The site on DNA-directed RNA polymerase subunit Rpo4 posed a double chemical problem. An exposed strand offered backbone groups needing hydrogen-bond partners, while the neighbouring helices presented greasy side chains mixed with polar and charged ones. A binder had to cover the former side chains without burying the latter unpaired.

Target sequence: MSLKILEVKELTLPEVRKLLEERGKTGELNRMQRITLDYLSKFSKLDADHAVKLKEELIEKHGISMFAAVQIVNILPKTVEELRTILAKEGKVFTEEDLKAILDTISKYASSSAKEEEQQ

Starting minibinder: ESFAEEAFELAEDIIEDFVESFPEEEKEELKELFEDYLEDFKEDYEDGDESDEDFLDDFSIAIAVFFIRFLQNAGEGAYLYRFER

Predicted complex (target, then binder):
């Protein structure tokens, strides 16, 4: 049978980091994969499990699109101004109260991930 | 068509759709970078002793890696394509 695309998933950078880490356990990464894993290890501060949970909560609780949720997880904005920049293309208006609630959610997962990474 | 050539054809469709809204100069540059990148990947595959399933997993990762390395805008993610034989 001919090869075809079954599905497409939009992944956060921590999720891609985990894919490359797992692939490296079962075989050698090629040159480009190794360079990318090195980059992601320095860039990403959130583990993949917390990245997924944050992405899902942003979508379900705060009504953010998948695209913007992925950007938030990758950037981990710390200010209302940064968050407004990411959300500029959403079709919904976010009040300052909405944005502060989103920042609290981000803070919850960023804090939890850092604590778990230190204990491991 | 070989198995690897079928995968390359799907990858070309992916990049073409992705760059459709880009300026023409950027479209051609990105397509060429993508093709050069996949040729390196194909050479690594052909030198290896990978199963077809392992190749498809690696190919899905290679496309995600391309998005990260060459199409990064502030905080954009990657796309993981799952292929069916």
């Amino acid at each position: 049978m001919s090869l075809k695309i079954l599905e497409v998933k939009e992944l956060t950078l921590p999720e891609v980091r985990k894919l490359l880490e797992e692939r490296g356990k079962t075989g050698e990464l090629n040159r480009m994969q190794r360079i990318t894993l090195d980059y992601l290890s320095k860039f990403s501060k959130l583990d993949a499990d917390h990245a997924v949970k944050l992405k899902e909560e942003l979508i379900e609780k705060h009504g953010i699109s998948m695209f913007a949720a992925v950007q938030i997880v990758n950037i981990l904005p710390k200010t209302v101004e940064e968050l407004r920049t990411i959300l500029a293309k959403e079709g919904k208006v976010f009040t300052e109260e909405d944005l502060k609630a989103i920042l609290d959610t981000i803070s919850k997962y960023a804090s939890s991930s850092a604590k778990e990474e230190e204990q491991q | 068509e070989s198995f690897a050539e079928e995968a390359f054809e799907l990858a070309e469709d992916i990049i073409e759709d992705f760059v459709e809204s880009f300026p023409e100069e950027e479209k051609e540059e990105l397509k060429e970078l993508f093709e050069d990148y996949l040729e390196d990947f194909k050479e690594d595959y052909e030198d290896g002793d990978e199963s077809d399933e392992d190749f498809l997993d690696d190919f899905s990762i290679a496309i995600a890696v391309f998005f990260i390395r060459f199409l990064q805008n502030a905080g954009e993610g990657a796309y993981l394509y799952r292929f069916e034989r």

The 85-residue binder paired its C-terminal strand with the target's strand and laid its third helix against the target's helices. All structures here, and every gain, loss or lack of change, were computational estimates rather than measurements.

## Round 1: A74G and Y81S

Binder Ala74, in a loop, made a backbone hydrogen bond to target Gln71, and Tyr81, on the binder's strand, covered target Ile5 and Val8. Together, A74G and Y81S were predicted to be strongly deleterious, and no reliable binding mode emerged. Losing the aromatic cover or loosening the loop could each have been responsible.

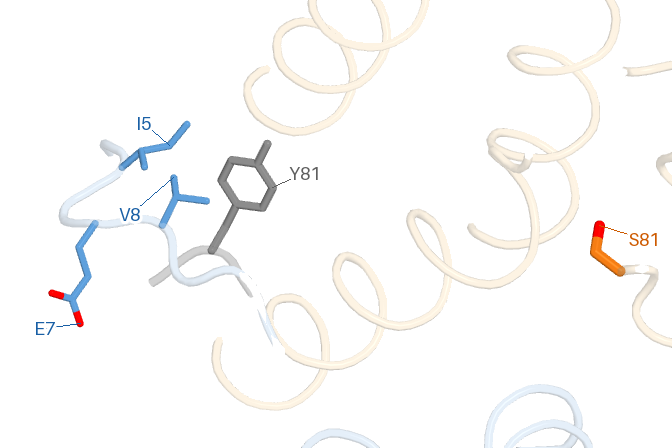
Y81S laid onto the earlier pose, with the old side chain gray, the new one orange, and target Ile5, Glu7 and Val8 blue. Dashes in these pictures mark polar contacts in a single prediction; the description keeps to bonds found in a majority of the models.

## Round 2: E12K

E12K reversed a charge on the first helix, where the glutamate had no persistent target contact. The edit was predicted to be neutral. Lysine found no steady partner either, which probably explained the indifference, and the starting design remained the current lead.

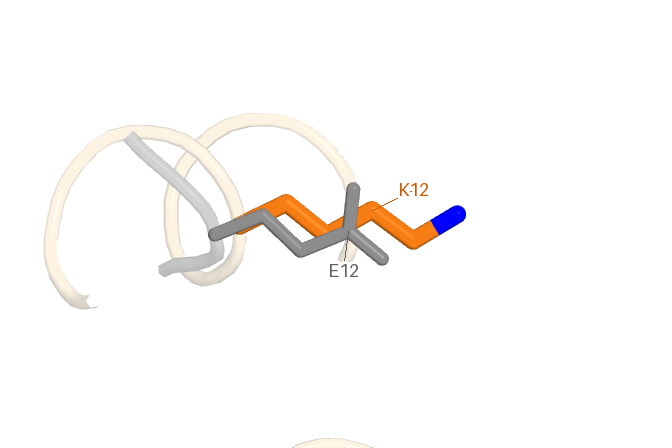
E12K, with no target residue near enough to show.

## Round 3: L10R and F83L

Leu10 on the binder's first helix rested against target Leu3, Lys4 and Ile5, and Phe83 on its strand also met Ile5. The variant carrying L10R and F83L was inferior by the score and could not be placed with confidence. A charge in this hydrophobic cluster may have hurt, as may the loss of the ring.

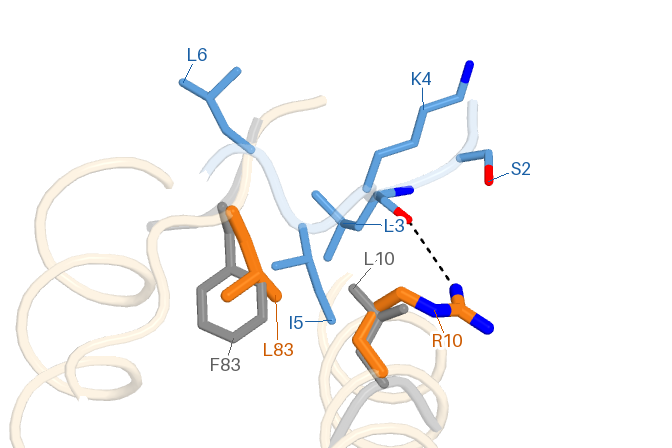
L10R and F83L beside target Ser2 through Leu6.

## Round 4: Y81E and R82L

These edits replaced binder Tyr81, over target Ile5 and Val8, and binder Arg82, which paired with the backbone of target Leu6 and Glu7 and formed a salt bridge to Glu7. The result was far inferior by the score, with no dependable pose. Plausibly, glutamate suited the greasy patch poorly, although the salt bridge was removed at the same time.

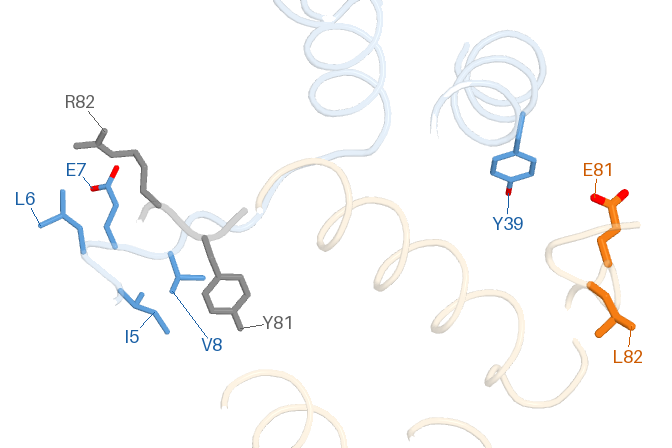
Y81E and R82L superimposed on the earlier pose, near target Ile5, Leu6, Glu7 and Val8.

## Round 5: E6F

Glu6, on the binder's first helix, touched target Leu3 and hydrogen-bonded to its backbone. E6F was predicted to be deleterious. The ring reached target Met1 as well as Leu3, but the added packing apparently did not compensate for placing a bulky group where a hydrogen bond had been.

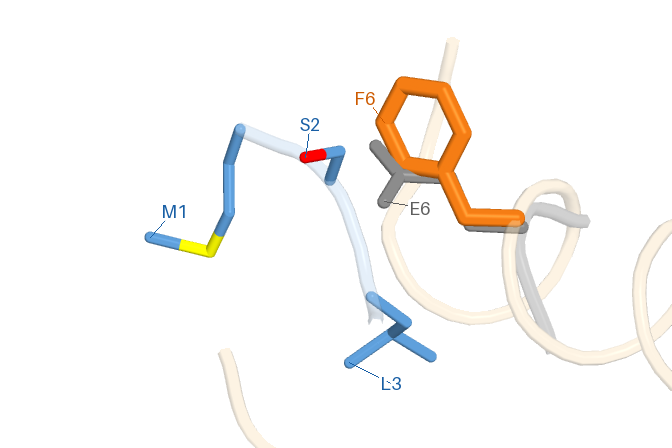
E6F next to target Met1, Ser2 and Leu3.

## Round 6: V65I

V65I added one carbon to a third-helix valine that contacted target Leu20 and Thr36. This design was superior by the score and became the current lead. Isoleucine kept Thr36 and met target Met32 and Gln33 in place of Leu20, while binder Asp58 gained a hydrogen bond to Gln33. The longer branch seemed to seat the two helices together more favourably.

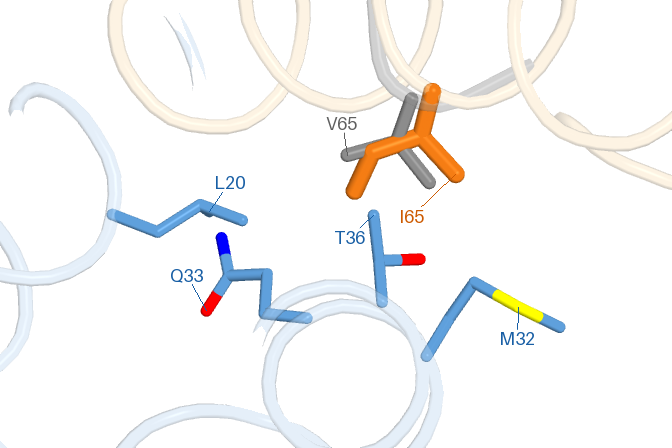
V65I among target Leu20, Met32, Gln33 and Thr36.

## Round 7: I61T

One helical turn away, binder Ile61 lay against target Leu19, Arg23 and Gln33. I61T was predicted to be highly deleterious, leaving the binding mode uncertain. Threonine is also beta-branched but is shorter and polar, so it probably failed to cover the leucine and the aliphatic stems of the other two residues.

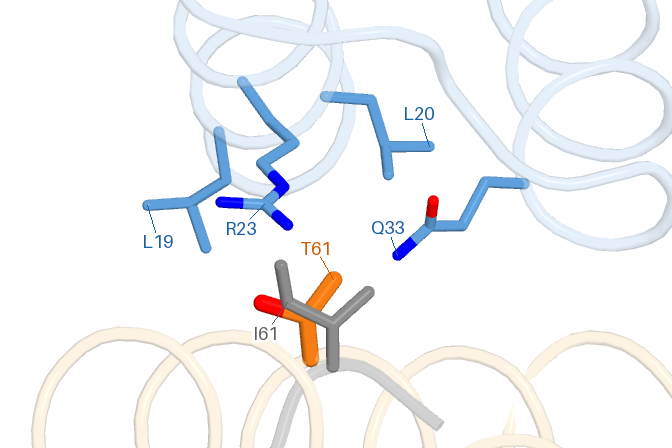
I61T with target Leu19, Leu20, Arg23 and Gln33.

## Round 8: G77P

Gly77, in the loop before the binder's strand, only grazed target Leu11, Val70 and Asn74. G77P was predicted to be beneficial and joined V65I in the current lead. The proline ring nestled against target Glu10, Phe67 and Val70. It likely helped by supplying nonpolar surface, and its restricted backbone may also have steadied the entry into the strand.

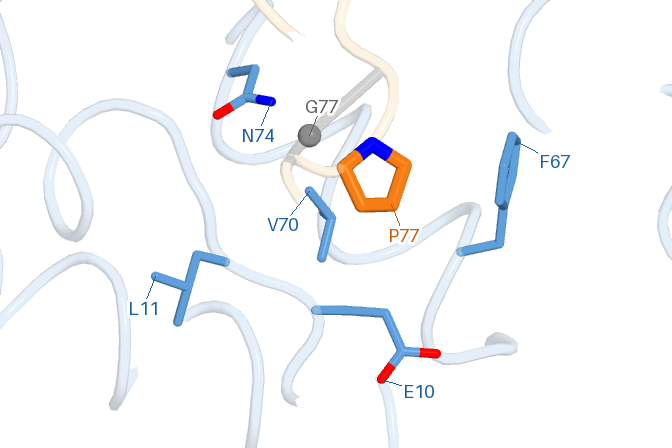
G77P near target Glu10, Leu11, Phe67, Val70 and Asn74.

## Round 9: F83L

F83L now appeared alone, at a strand position where phenylalanine touched target Leu3 and Ile5. By the score, it was inferior to the current lead. Leucine retained only Ile5, suggesting that hydrophobicity was not enough without the ring's reach. This also meant that round 3 could not be blamed simply on L10R.

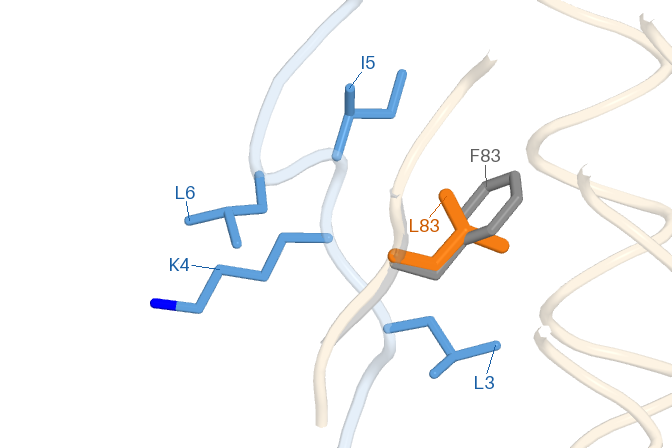
F83L alongside target Leu3, Lys4, Ile5 and Leu6.

## Round 10: A78I

Ala78 opened the binder's strand with a main-chain hydrogen bond to target Leu11. Enlarging it through A78I was predicted to be deleterious. The bond survived and isoleucine added contacts with target Leu13 and Val16, so the contacts alone did not explain the loss. Crowding was possible, since binder Ile68 already occupied that patch.

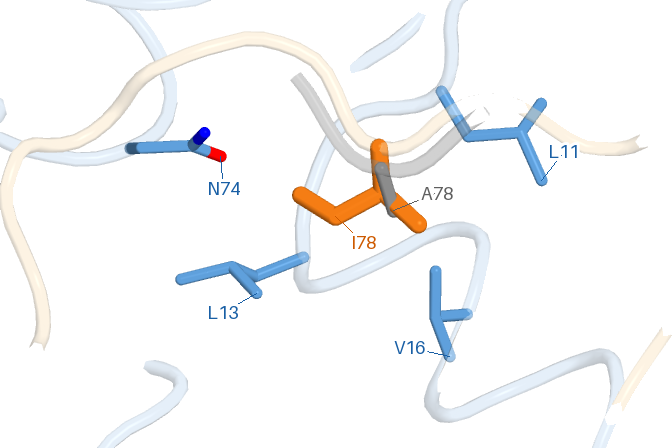
A78I with target Leu11, Leu13, Val16 and Asn74.

## Round 11: I68V and L71Y

I68V trimmed a third-helix residue touching target Leu13, Val16 and Tyr39, while L71Y changed a loop residue with no lasting target contact. The pair was superior by the score, and both edits entered the current lead. Valine kept those partners and added target Leu40, whereas the new tyrosine stayed unengaged. A closer fit of the smaller side chain was plausible, but neither edit was tested alone, so neither could take the credit.

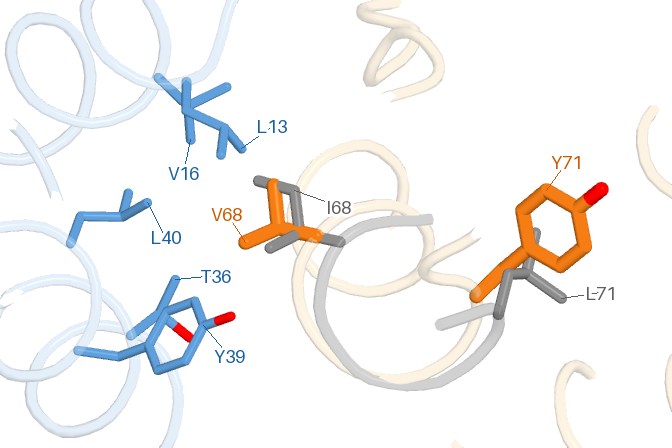
I68V and L71Y, shown with target Leu13, Val16, Thr36, Tyr39 and Leu40.

## Round 12: E6I

In the current lead, binder Glu6 hydrogen-bonded to target Ser2 as well as the Leu3 backbone. E6I was predicted to be neutral and was not kept. Isoleucine lost those bonds but still touched Leu3, and binder Phe3 and Phe83 gained contacts with target Met1 and Leu3, respectively. That packing may have balanced the loss in a way that E6F had not.

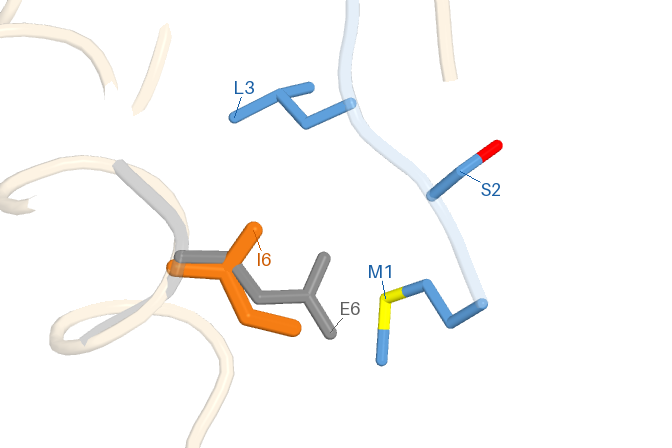
E6I beside target Met1, Ser2 and Leu3.

## Round 13: E76D and E84R

Binder Glu76, in the loop, leaned on target Phe67. Glu84, ending the binder's strand, paired with the backbone of target Lys4 and touched Leu6. With E76D and E84R, the design was far inferior by the score and had no trustworthy pose. Aspartate may have been too short, or arginine may have been repelled by Lys4.

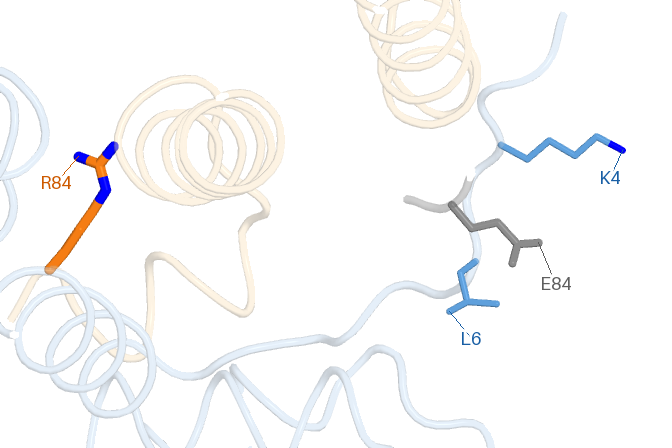
E84R overlaid on the earlier pose, near target Lys4 and Leu6.

## Round 14: R82K

R82K preserved the charge of the strand arginine that contacted target Leu6 and Glu7. The variant was level with the current lead by the score and was set aside. Lysine kept the backbone pairing and still touched Glu7, but lost the salt bridge and the Leu6 packing, so neither appeared essential.

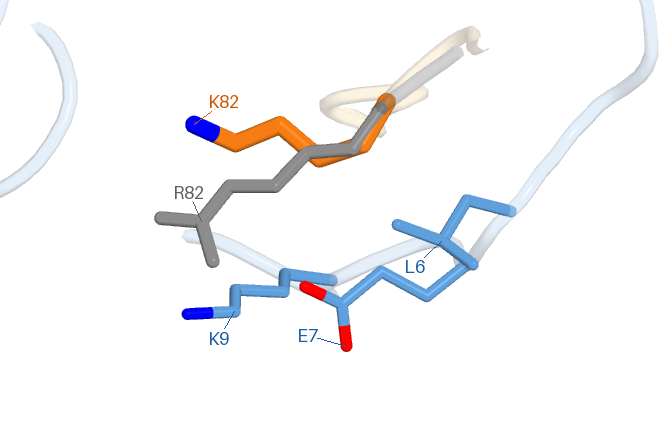
R82K opposite target Leu6, Glu7 and Lys9.

## Round 15: E84Y

E84Y put a ring where the binder's glutamate met target Lys4 and Leu6. Its predicted effect was neutral, and the current lead stood. Tyrosine maintained the backbone bond and spread over target Lys4, Ile5 and Leu6, yet the broader contact brought no evident advantage.

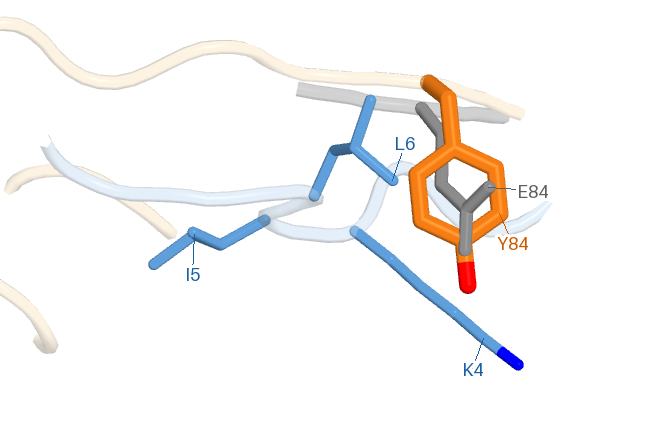
E84Y against target Lys4, Ile5 and Leu6.

## Round 16: E84W

E84W placed a larger ring at the same position, again replacing the glutamate paired with target Lys4. This was predicted to be severely deleterious. Tryptophan held no stable contact, binder Glu6 lost its bond to the target Leu3 backbone, and binder Arg82 no longer packed against target Glu7. Since tyrosine had been tolerated, the indole's size or shape may have disturbed the strand pairing.

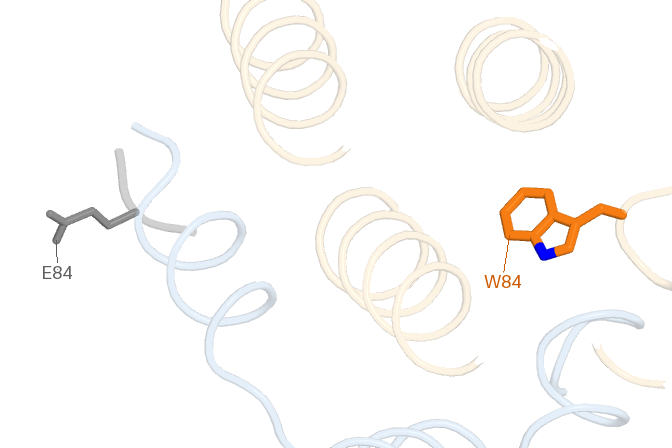
E84W with the old binder laid onto the new pose and no target residue close enough to draw.

## Round 17: R85Q

The binder's terminal Arg85 only brushed target Ser2 and Leu3. R85Q was predicted to be neutral and was not carried forward. Glutamine settled against Leu3, but a contact at a presumably mobile chain end seemed to count for little.

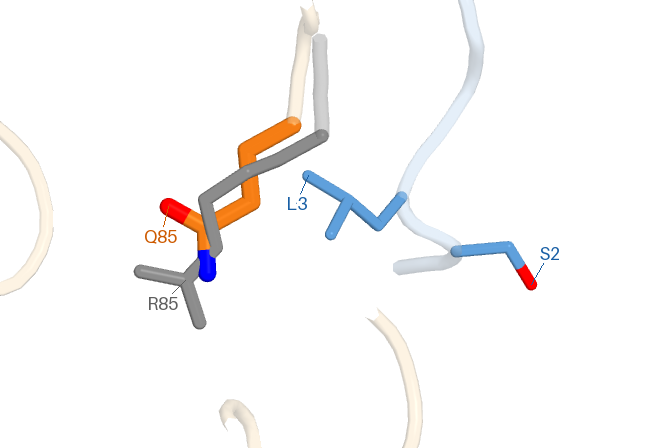
R85Q near target Ser2 and Leu3.

## What the predictions favoured

The best design came from round 11. It carried V65I, I68V, L71Y and G77P, was far superior to the start by the score, and had a confidently modelled interface.

Final sequence: ESFAEEAFELAEDIIEDFVESFPEEEKEELKELFEDYLEDFKEDYEDGDESDEDFLDDFSIAIAIFFVRFYQNAGEPAYLYRFER

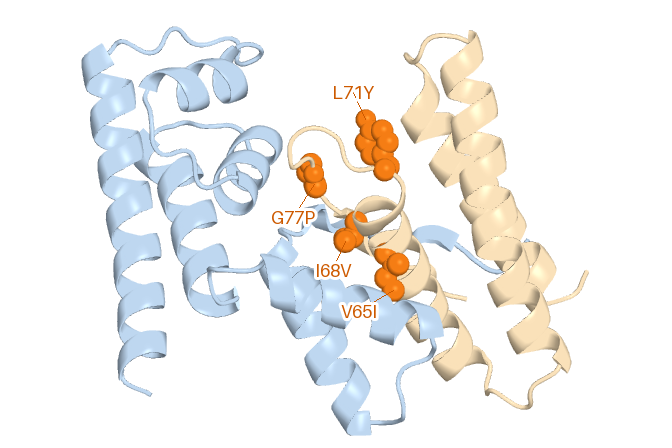
The final complex, with the target pale blue, the binder pale orange and side chains differing from the start as orange spheres.

The predictions favoured a binder strand, positions 78 to 84, paired along the target's Lys4 to Leu11 backbone. Small alanine suited position 78, and phenylalanine at 83 covered target Ile5. Binder Tyr81 looked worth preserving, though it was only ever changed alongside another residue. Position 82 accepted arginine or lysine, and 84 accepted glutamate or tyrosine.

Against the target's helices, the preferred binder had closely sized aliphatic side chains: isoleucine at 61 and 65, proline in the loop at 77, and valine at 68, at least when accompanied by Tyr71. Positions 12 and 85 tolerated the changes tried, and 6 took glutamate or isoleucine. The predictions argued against polar threonine at 61, leucine at 83, and extra bulk in the form of phenylalanine at 6, isoleucine at 78 or tryptophan at 84.